The starting design is an 84-residue minibinder set against a LytT family two-component response regulator from Runella, possibly a single domain of that protein.

Target: MFRALFLFDQYKMTTQPDTRPLSSDIHLQLGRLHIAIHQIVFLRGCKNYTFCHLTDGQILLLSKTLKYYEQLLARHGFVRPNKSYLLNTNYVLEYTASEIIMCTHECVGISRRKRNRKSDFYTVLQTKIA

Starting binder: MIYKFKEEYKDFFGIYPEGVLKLEPDEDGYAALYMEVYDKKKKKYKWYPLALLDKKDAEKFLKNPEKFWKELVKARKKAIKEQQ

A model of the two together, with the target as the first chain:
Amino acid sequence: MFRALFLFDQYKMTTQPDTRPLSSDIHLQLGRLHIAIHQIVFLRGCKNYTFCHLTDGQILLLSKTLKYYEQLLARHGFVRPNKSYLLNTNYVLEYTASEIIMCTHECVGISRRKRNRKSDFYTVLQTKIA
Amino acid sequence: MIYKFKEEYKDFFGIYPEGVLKLEPDEDGYAALYMEVYDKKKKKYKWYPLALLDKKDAEKFLKNPEKFWKELVKARKKAIKEQQ
Repeated sequence: MFRALFLFDQYKMTTQPDTRPLSSDIHLQLGRLHIAIHQIVFLRGCKNYTFCHLTDGQILLLSKTLKYYEQLLARHGFVRPNKSYLLNTNYVLEYTASEIIMCTHECVGISRRKRNRKSDFYTVLQTKIA
Repeated sequence: MIYKFKEEYKDFFGIYPEGVLKLEPDEDGYAALYMEVYDKKKKKYKWYPLALLDKKDAEKFLKNPEKFWKELVKARKKAIKEQQ
């Protein structure tokens, strides 16, 4: 029934960095749902919805925009490389001048505005990764 | 509330030949939408969260769950294709 989900979950577990000692105690409360911050790999915006990708392969649809979650998660190690993605830096594998590669192998582009010399995006990204 | 869908759909997440959805009201007018799934490791069914709907979207689901489910599946497929 959810065979693709279990395969996807196995894949994610093999590439996850071991950087979550006490962050499991911090939760994002969404009504009755309490989602540990470490369970969120990335969020993707699509019009009026936000898709929250979790470590177990689950994808939650949230009725709020990506901007709402960017503001909510700003202090928890997330970065916004473009208007469509909000990434948990604990799951960033590597990055180049134009792209960020997630441990899940998602390849996420860095927008031209974020690559601008006046932007501090790369400084912020490097700081949040370590 | 329980809603059963019987039309097969497939998305990047998996194949759903049919299934059972549960919408549980939450505080402040929000509602959590779950799908019943089989957990191979524990050999039992459980409710997996699919969505947290605000008041407006929860009311849309209650009014016409079939229509809302089809819209949700369509939006999910679009989001997956845009990753390619």

The binder's sixth strand pairs with the target's backbone, L50 and L52 hydrogen-bonding to target L61 and S63. Its second helix lies across target C46, F51 and I59 and reaches target R44, while binder D26 and Y30 meet the target's loops at R32 and K64. All structures and binding outcomes here are computed, with no measured affinities behind them. Each variant mutates the binder and is compared with the best design so far.

## Variant 1: E24R

Binder E24, in the fourth strand, grazes target R32. What does reversing its charge do?

Predicted affinity hardly moves, and E24 stays. The arginine sits near the like charge of target R32, but this contact seems too peripheral to matter.

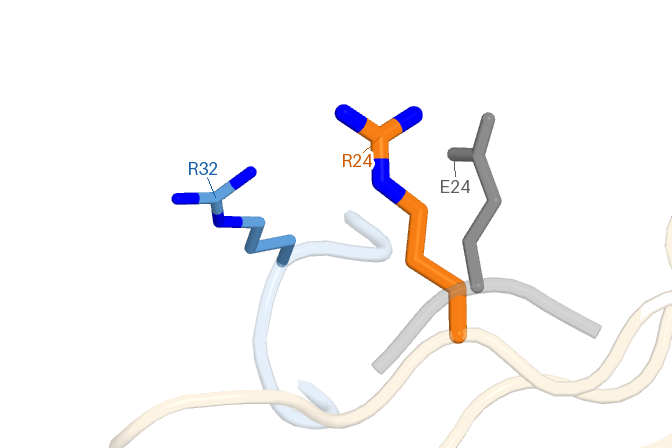
E24R beside target R32, with the old side chain gray, the new one orange and target residues blue. Dashes in these pictures mark polar contacts in a single prediction; the description keeps to bonds found in a majority of the models.

## Variant 2: P25I+L53Y

Binder P25 brushes target R32, and L53, in the pairing strand, brushes target L61 and S63. How do larger residues fare here?

The pair is expected to reduce affinity and is dropped. No reliable bound arrangement emerges, and neither mutation can be singled out.

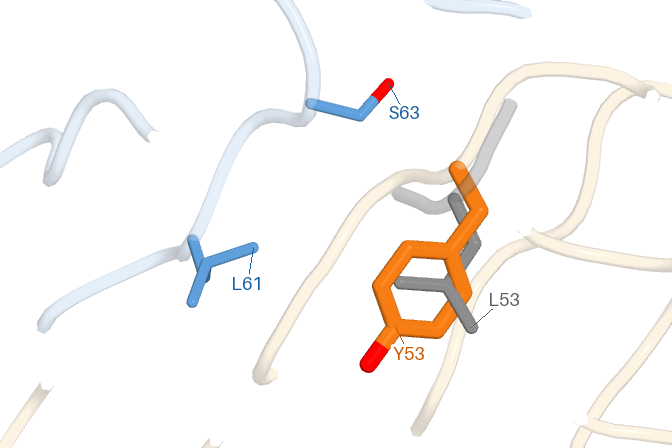
L53Y with target L61 and S63.

## Variant 3: E36T

Binder E36, in the fifth strand, has no lasting contact with the target. Does a threonine make a difference?

It comes out behind in the prediction, so E36 remains. The model cannot place this variant with confidence, which the contacts do not explain.

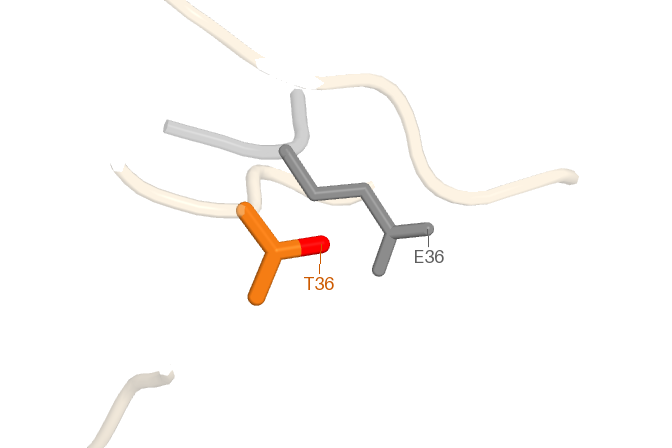
E36T, with no target residue near enough to draw.

## Variant 4: P49R+A75M

Binder P49, in the pairing strand, rests against target L33, while A75, in the second helix, just reaches target F51. What happens when both become long, flexible residues?

Predicted affinity rises greatly, and both are carried forward. The binder resettles, with R49 against target L33 and L60, and M75 across target C46, Y49 and F51. Methionine plausibly covers a hydrophobic patch that alanine left open, and losing proline may suit the strand, but their shares cannot be separated.

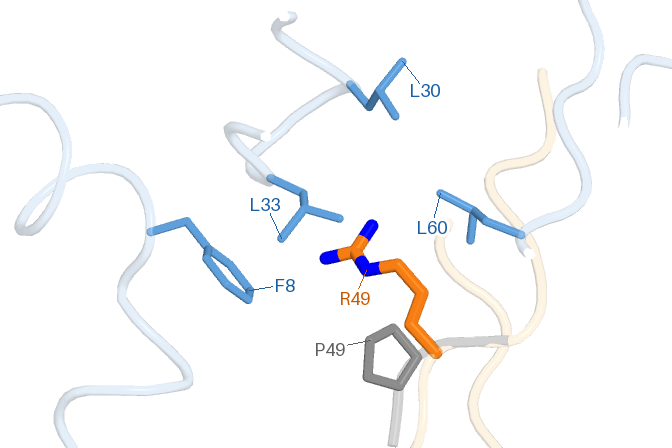
P49R with target F8, L30, L33 and L60, the old binder overlaid on the new pose.

## Variant 5: E82H

Near the end of the second helix, binder E82 forms a salt bridge with target R44 and a hydrogen bond with target Y85. How does histidine compare?

The two are level in the prediction, and E82 is kept. Histidine holds neither contact, though binder R76 now meets target I59. The salt bridge appears dispensable.

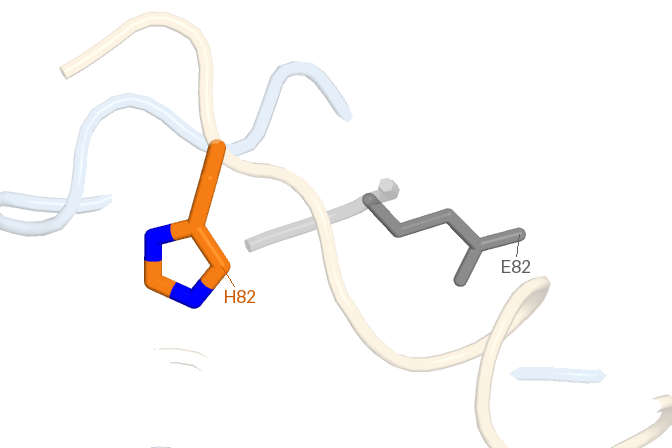
E82H, the old binder overlaid on the new pose, with no target residue in range.

## Variant 6: R49Y

Binder R49 lies along target L33 and L60. What would an aromatic ring do there?

Tyrosine is expected to reduce affinity, so arginine stays. The ring touches the same leucines, but the binder moves and its E27 leaves target G31. Arginine's flexibility may fit this site better.

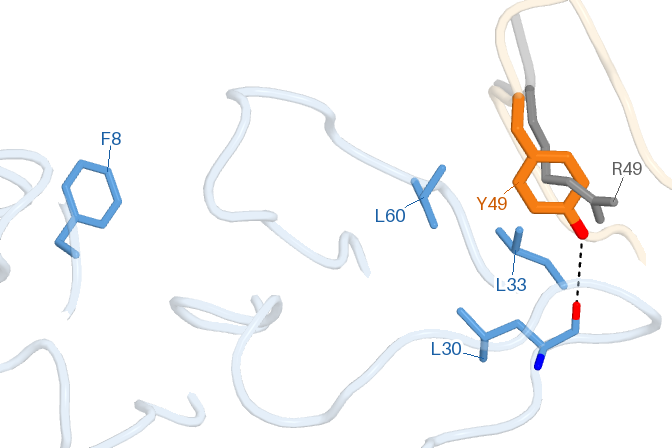
R49Y with target F8, L30, L33 and L60.

## Variant 7: E27D

Binder E27 sits in a loop against target G31 and R32. What follows from shortening it while keeping its charge?

This variant comes out ahead in the prediction and becomes the best design so far. Aspartate keeps both partners as the binder adjusts its position. A shorter acid may sit more comfortably beside target R32, though the contacts show no clear cause.

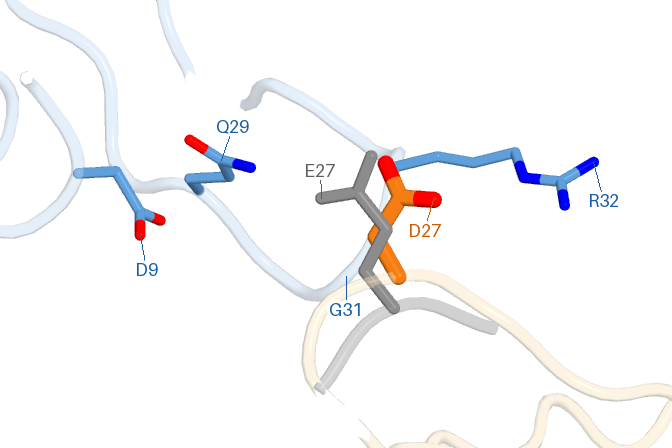
E27D with target D9, Q29, G31 and R32.

## Variant 8: E82N

Binder E82 still pairs with target R44 and Y85. How does a small neutral amide perform?

Affinity is expected to fall, and E82 is retained. Asparagine only skims target Y85, and the binder shifts. Since histidine also lost the salt bridge without a predicted cost, that loss alone is an unlikely explanation.

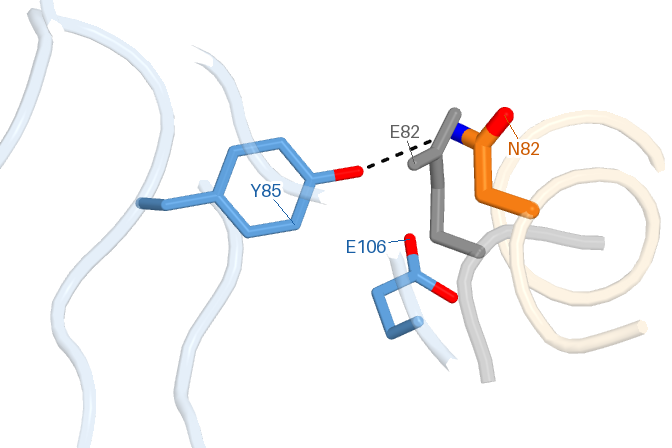
E82N with target Y85 and E106, the old binder overlaid on the new pose.

## Variant 9: A79V

Binder A79, in the second helix, touches target F51. What does a branched side chain change?

The prediction is essentially unchanged, so alanine stays. Valine keeps target F51 and meets target R44, including through a backbone hydrogen bond, but apparently adds too little to count.

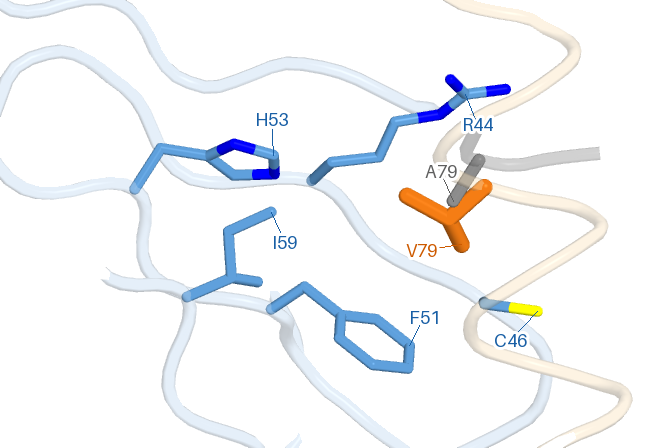
A79V with target R44, C46, F51, H53 and I59.

## Variant 10: F12V+L52I

Binder F12, in a loop, leans on target G57 and Q58. Binder L52 touches target L30 and pairs with the backbone of target L61 and S63. How do two beta-branched replacements fare?

Together they are expected to enhance affinity, and both are adopted. V12 lets go of the target, while I52 keeps the pairing and contacts target L30, L33, I35, L60 and L62. The binder also repositions, bringing its Y30 onto target L30 and G31. Isoleucine's fuller hydrophobic fit is a likely cause, though it is never tested alone.

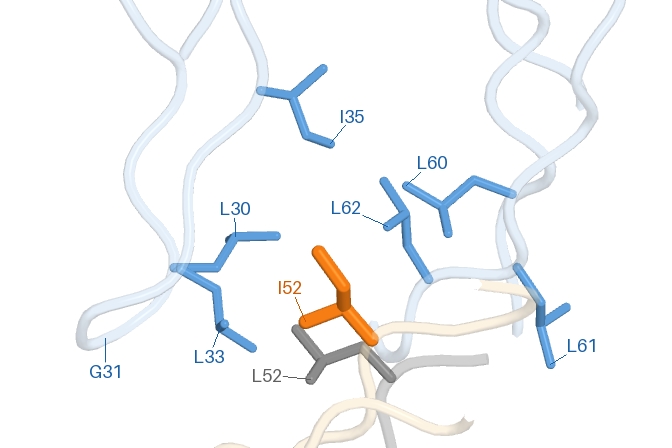
L52I with target L30, G31, L33, I35, L60, L61 and L62.

## Variant 11: L53G

Binder L53 has only glancing contact with target L61 and S63. What if its side chain is removed?

The variant falls far behind in the prediction and is discarded. No dependable complex is modelled. Glycine may loosen the pairing strand, and the earlier setback involving tyrosine is consistent with leucine supporting the local fold.

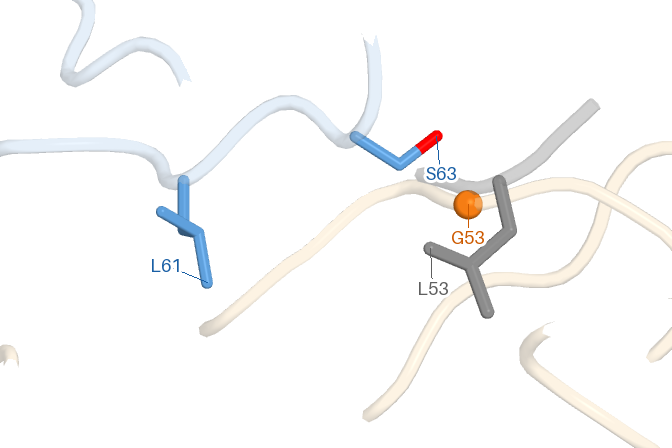
L53G with target L61 and S63.

## Variant 12: Y48F+A51V

In the pairing strand, binder Y48 contacts target Q58 and A51 contacts target L61. What comes of making both more hydrophobic?

A large drop in affinity is predicted, and neither is kept. The binder's placement becomes uncertain. The missing hydroxyl or crowding beside the paired backbones could be responsible.

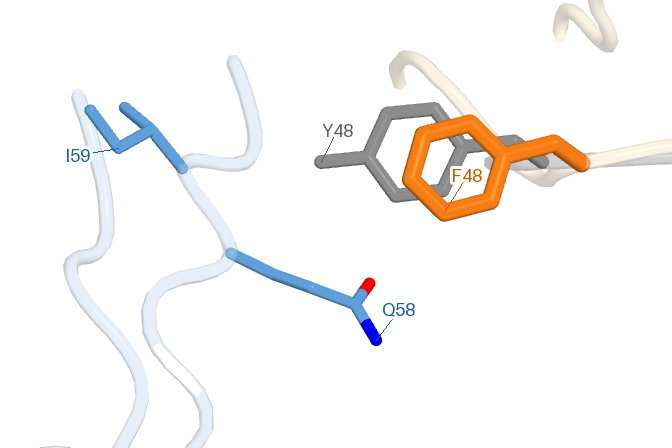
Y48F with target Q58 and I59, the variant overlaid on the earlier pose.

## Variant 13: E82L+Q83E

Binder E82 bridges to target R44, and Q83 hydrogen-bonds to target H53. What is the effect of changing both?

Expected affinity holds steady, and the originals remain. Neither new residue keeps hold of the target, but binder K81 finds a salt bridge with target E106 and binder I80 meets target I59. The helix end seems able to trade partners.

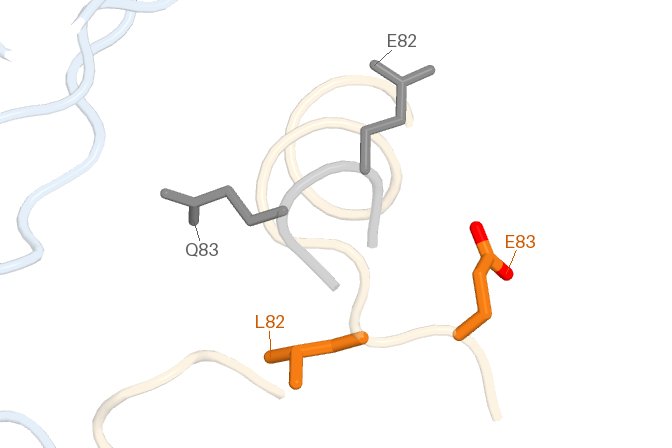
E82L+Q83E, the old binder overlaid on the new pose, with no target residue in range.

## Variant 14: A51W+E82A

Binder A51 sits against target L61, and E82 against target R44. How does enlarging one and trimming the other turn out?

The combination is expected to reduce affinity sharply and is set aside. W51 reaches target Y49, L61 and S63, while A82 scarcely meets the target. Binder A32, R49 and I52 lose contacts with target L33, H34 and I35, respectively. Tryptophan may push the strands out of their fit, although E82A could contribute.

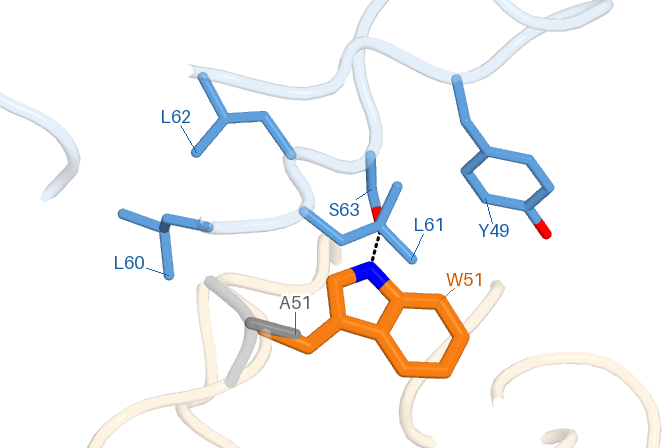
A51W with target Y49, L60, L61, L62 and S63.

## Variant 15: A79L

Binder A79 still rests on target F51. What does leucine do in its place?

Leucine is expected to enhance affinity and is carried forward. It has the same partners valine had, target R44 and F51, but its longer reach may cover them better. Elsewhere, binder F68 gains target Y49 and L61, and binder V12 gains target G57.

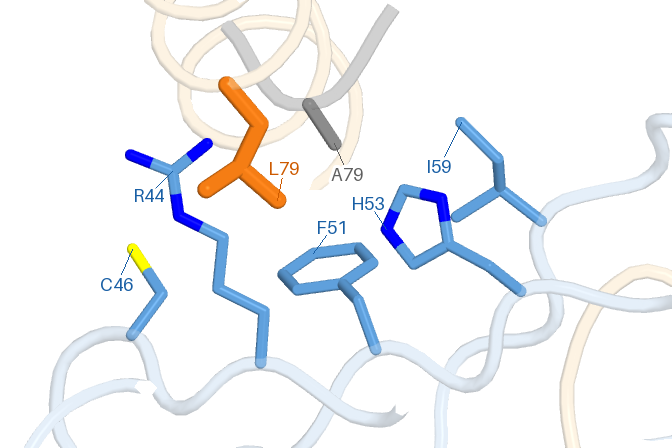
A79L with target R44, C46, F51, H53 and I59.

## Variant 16: L79V+I80F

Binder L79 contacts target R44 and F51, while I80 makes no regular contact. What happens when bulk moves from the first to the second?

The prediction puts this variant behind, so L79 and I80 stay. V79 keeps the same partners and F80 reaches target I59, but the new contacts of binder F68 and V12 disappear. This fits a preference for leucine over valine, without ruling out a cost from F80.

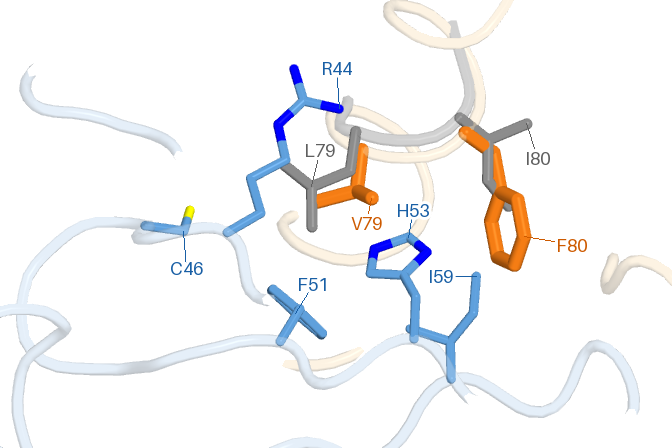
L79V+I80F with target R44, C46, F51, H53 and I59.

## Variant 17: Y30N

Binder Y30, in the fifth strand, covers target L30 and G31. How does a small polar residue compare?

Predicted affinity declines, and tyrosine is retained. Asparagine loses touch with the target, and contacts along target L33, H34 and I35 lapse despite a new salt bridge from binder D26 to target R32. The ring probably helps seat this edge of the interface.

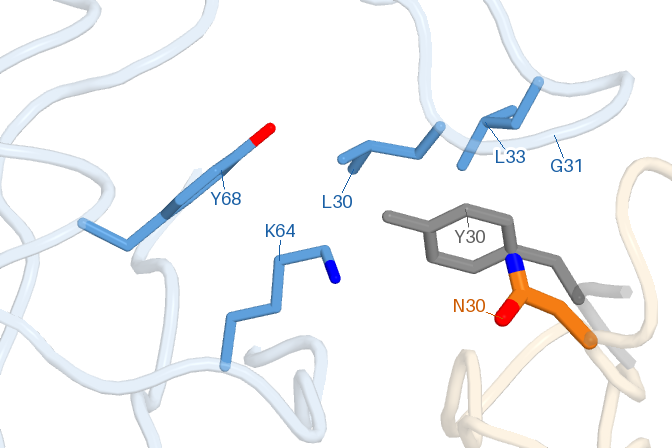
Y30N with target L30, G31, L33, K64 and Y68.

## Variant 18: K55P+K78E

Binder K55 and K78, in the first and second helices, have no persistent target partners. Does replacing them matter?

The pair comes out behind in the prediction and is not adopted. Neither new residue engages the target, yet binder contacts with target L33 and H34 are lost. The effect appears indirect, and its cause is unclear.

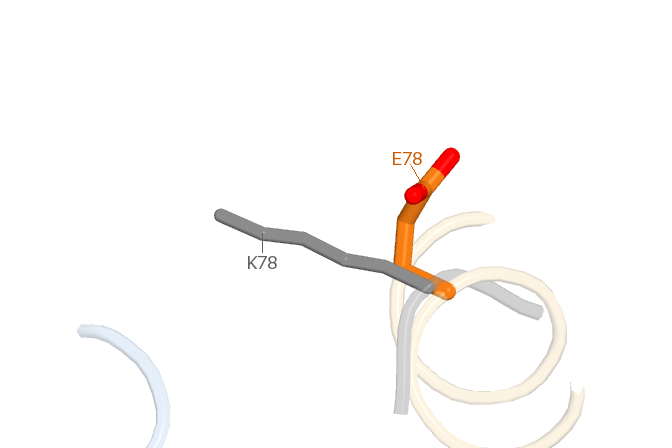
K78E, with no target residue near enough to draw.

## What the target wants

The best design overall is variant 15, carrying F12V+E27D+P49R+L52I+A75M+A79L. Its interface is confidently modelled, and its predicted affinity is far above the starting design's.

Final binder: MIYKFKEEYKDVFGIYPEGVLKLEPDDDGYAALYMEVYDKKKKKYKWYRLAILDKKDAEKFLKNPEKFWKELVKMRKKLIKEQQ

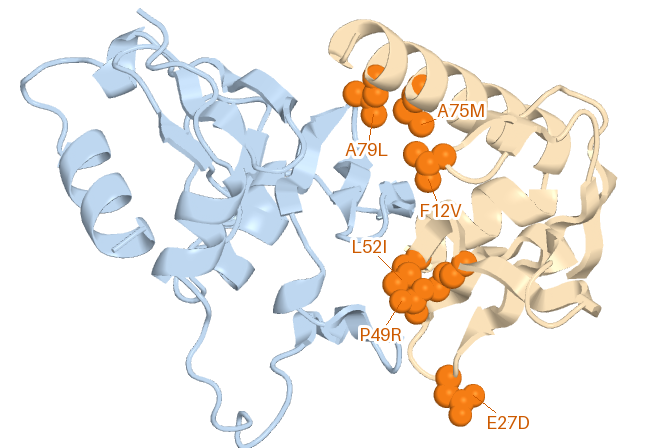
The final complex, with the target pale blue, the binder pale orange and changed side chains as orange spheres.

The predictions favor an intact strand pairing from binder positions 50 and 52 to target L61 and S63, with hydrophobic contact on both sides. On one side, binder I52 and the ring of Y30 cover the patch around target L30. Arginine is preferred to tyrosine at binder position 49, where it finally hydrogen-bonds to the backbone of target H34. On the other side, long nonpolar side chains, binder M75 and L79, cover the surface around target F51. At the rim, aspartate at binder position 27 suits target R32, while the salt bridge from binder E82 to target R44 appears optional.

The predictions disfavor glycine at binder position 53 and asparagine at 30 or 82. They also suggest keeping binder position 51 small, although both larger residues tried there came with a second mutation. Even residues with little target contact, such as binder E36 and L53, are best changed with caution.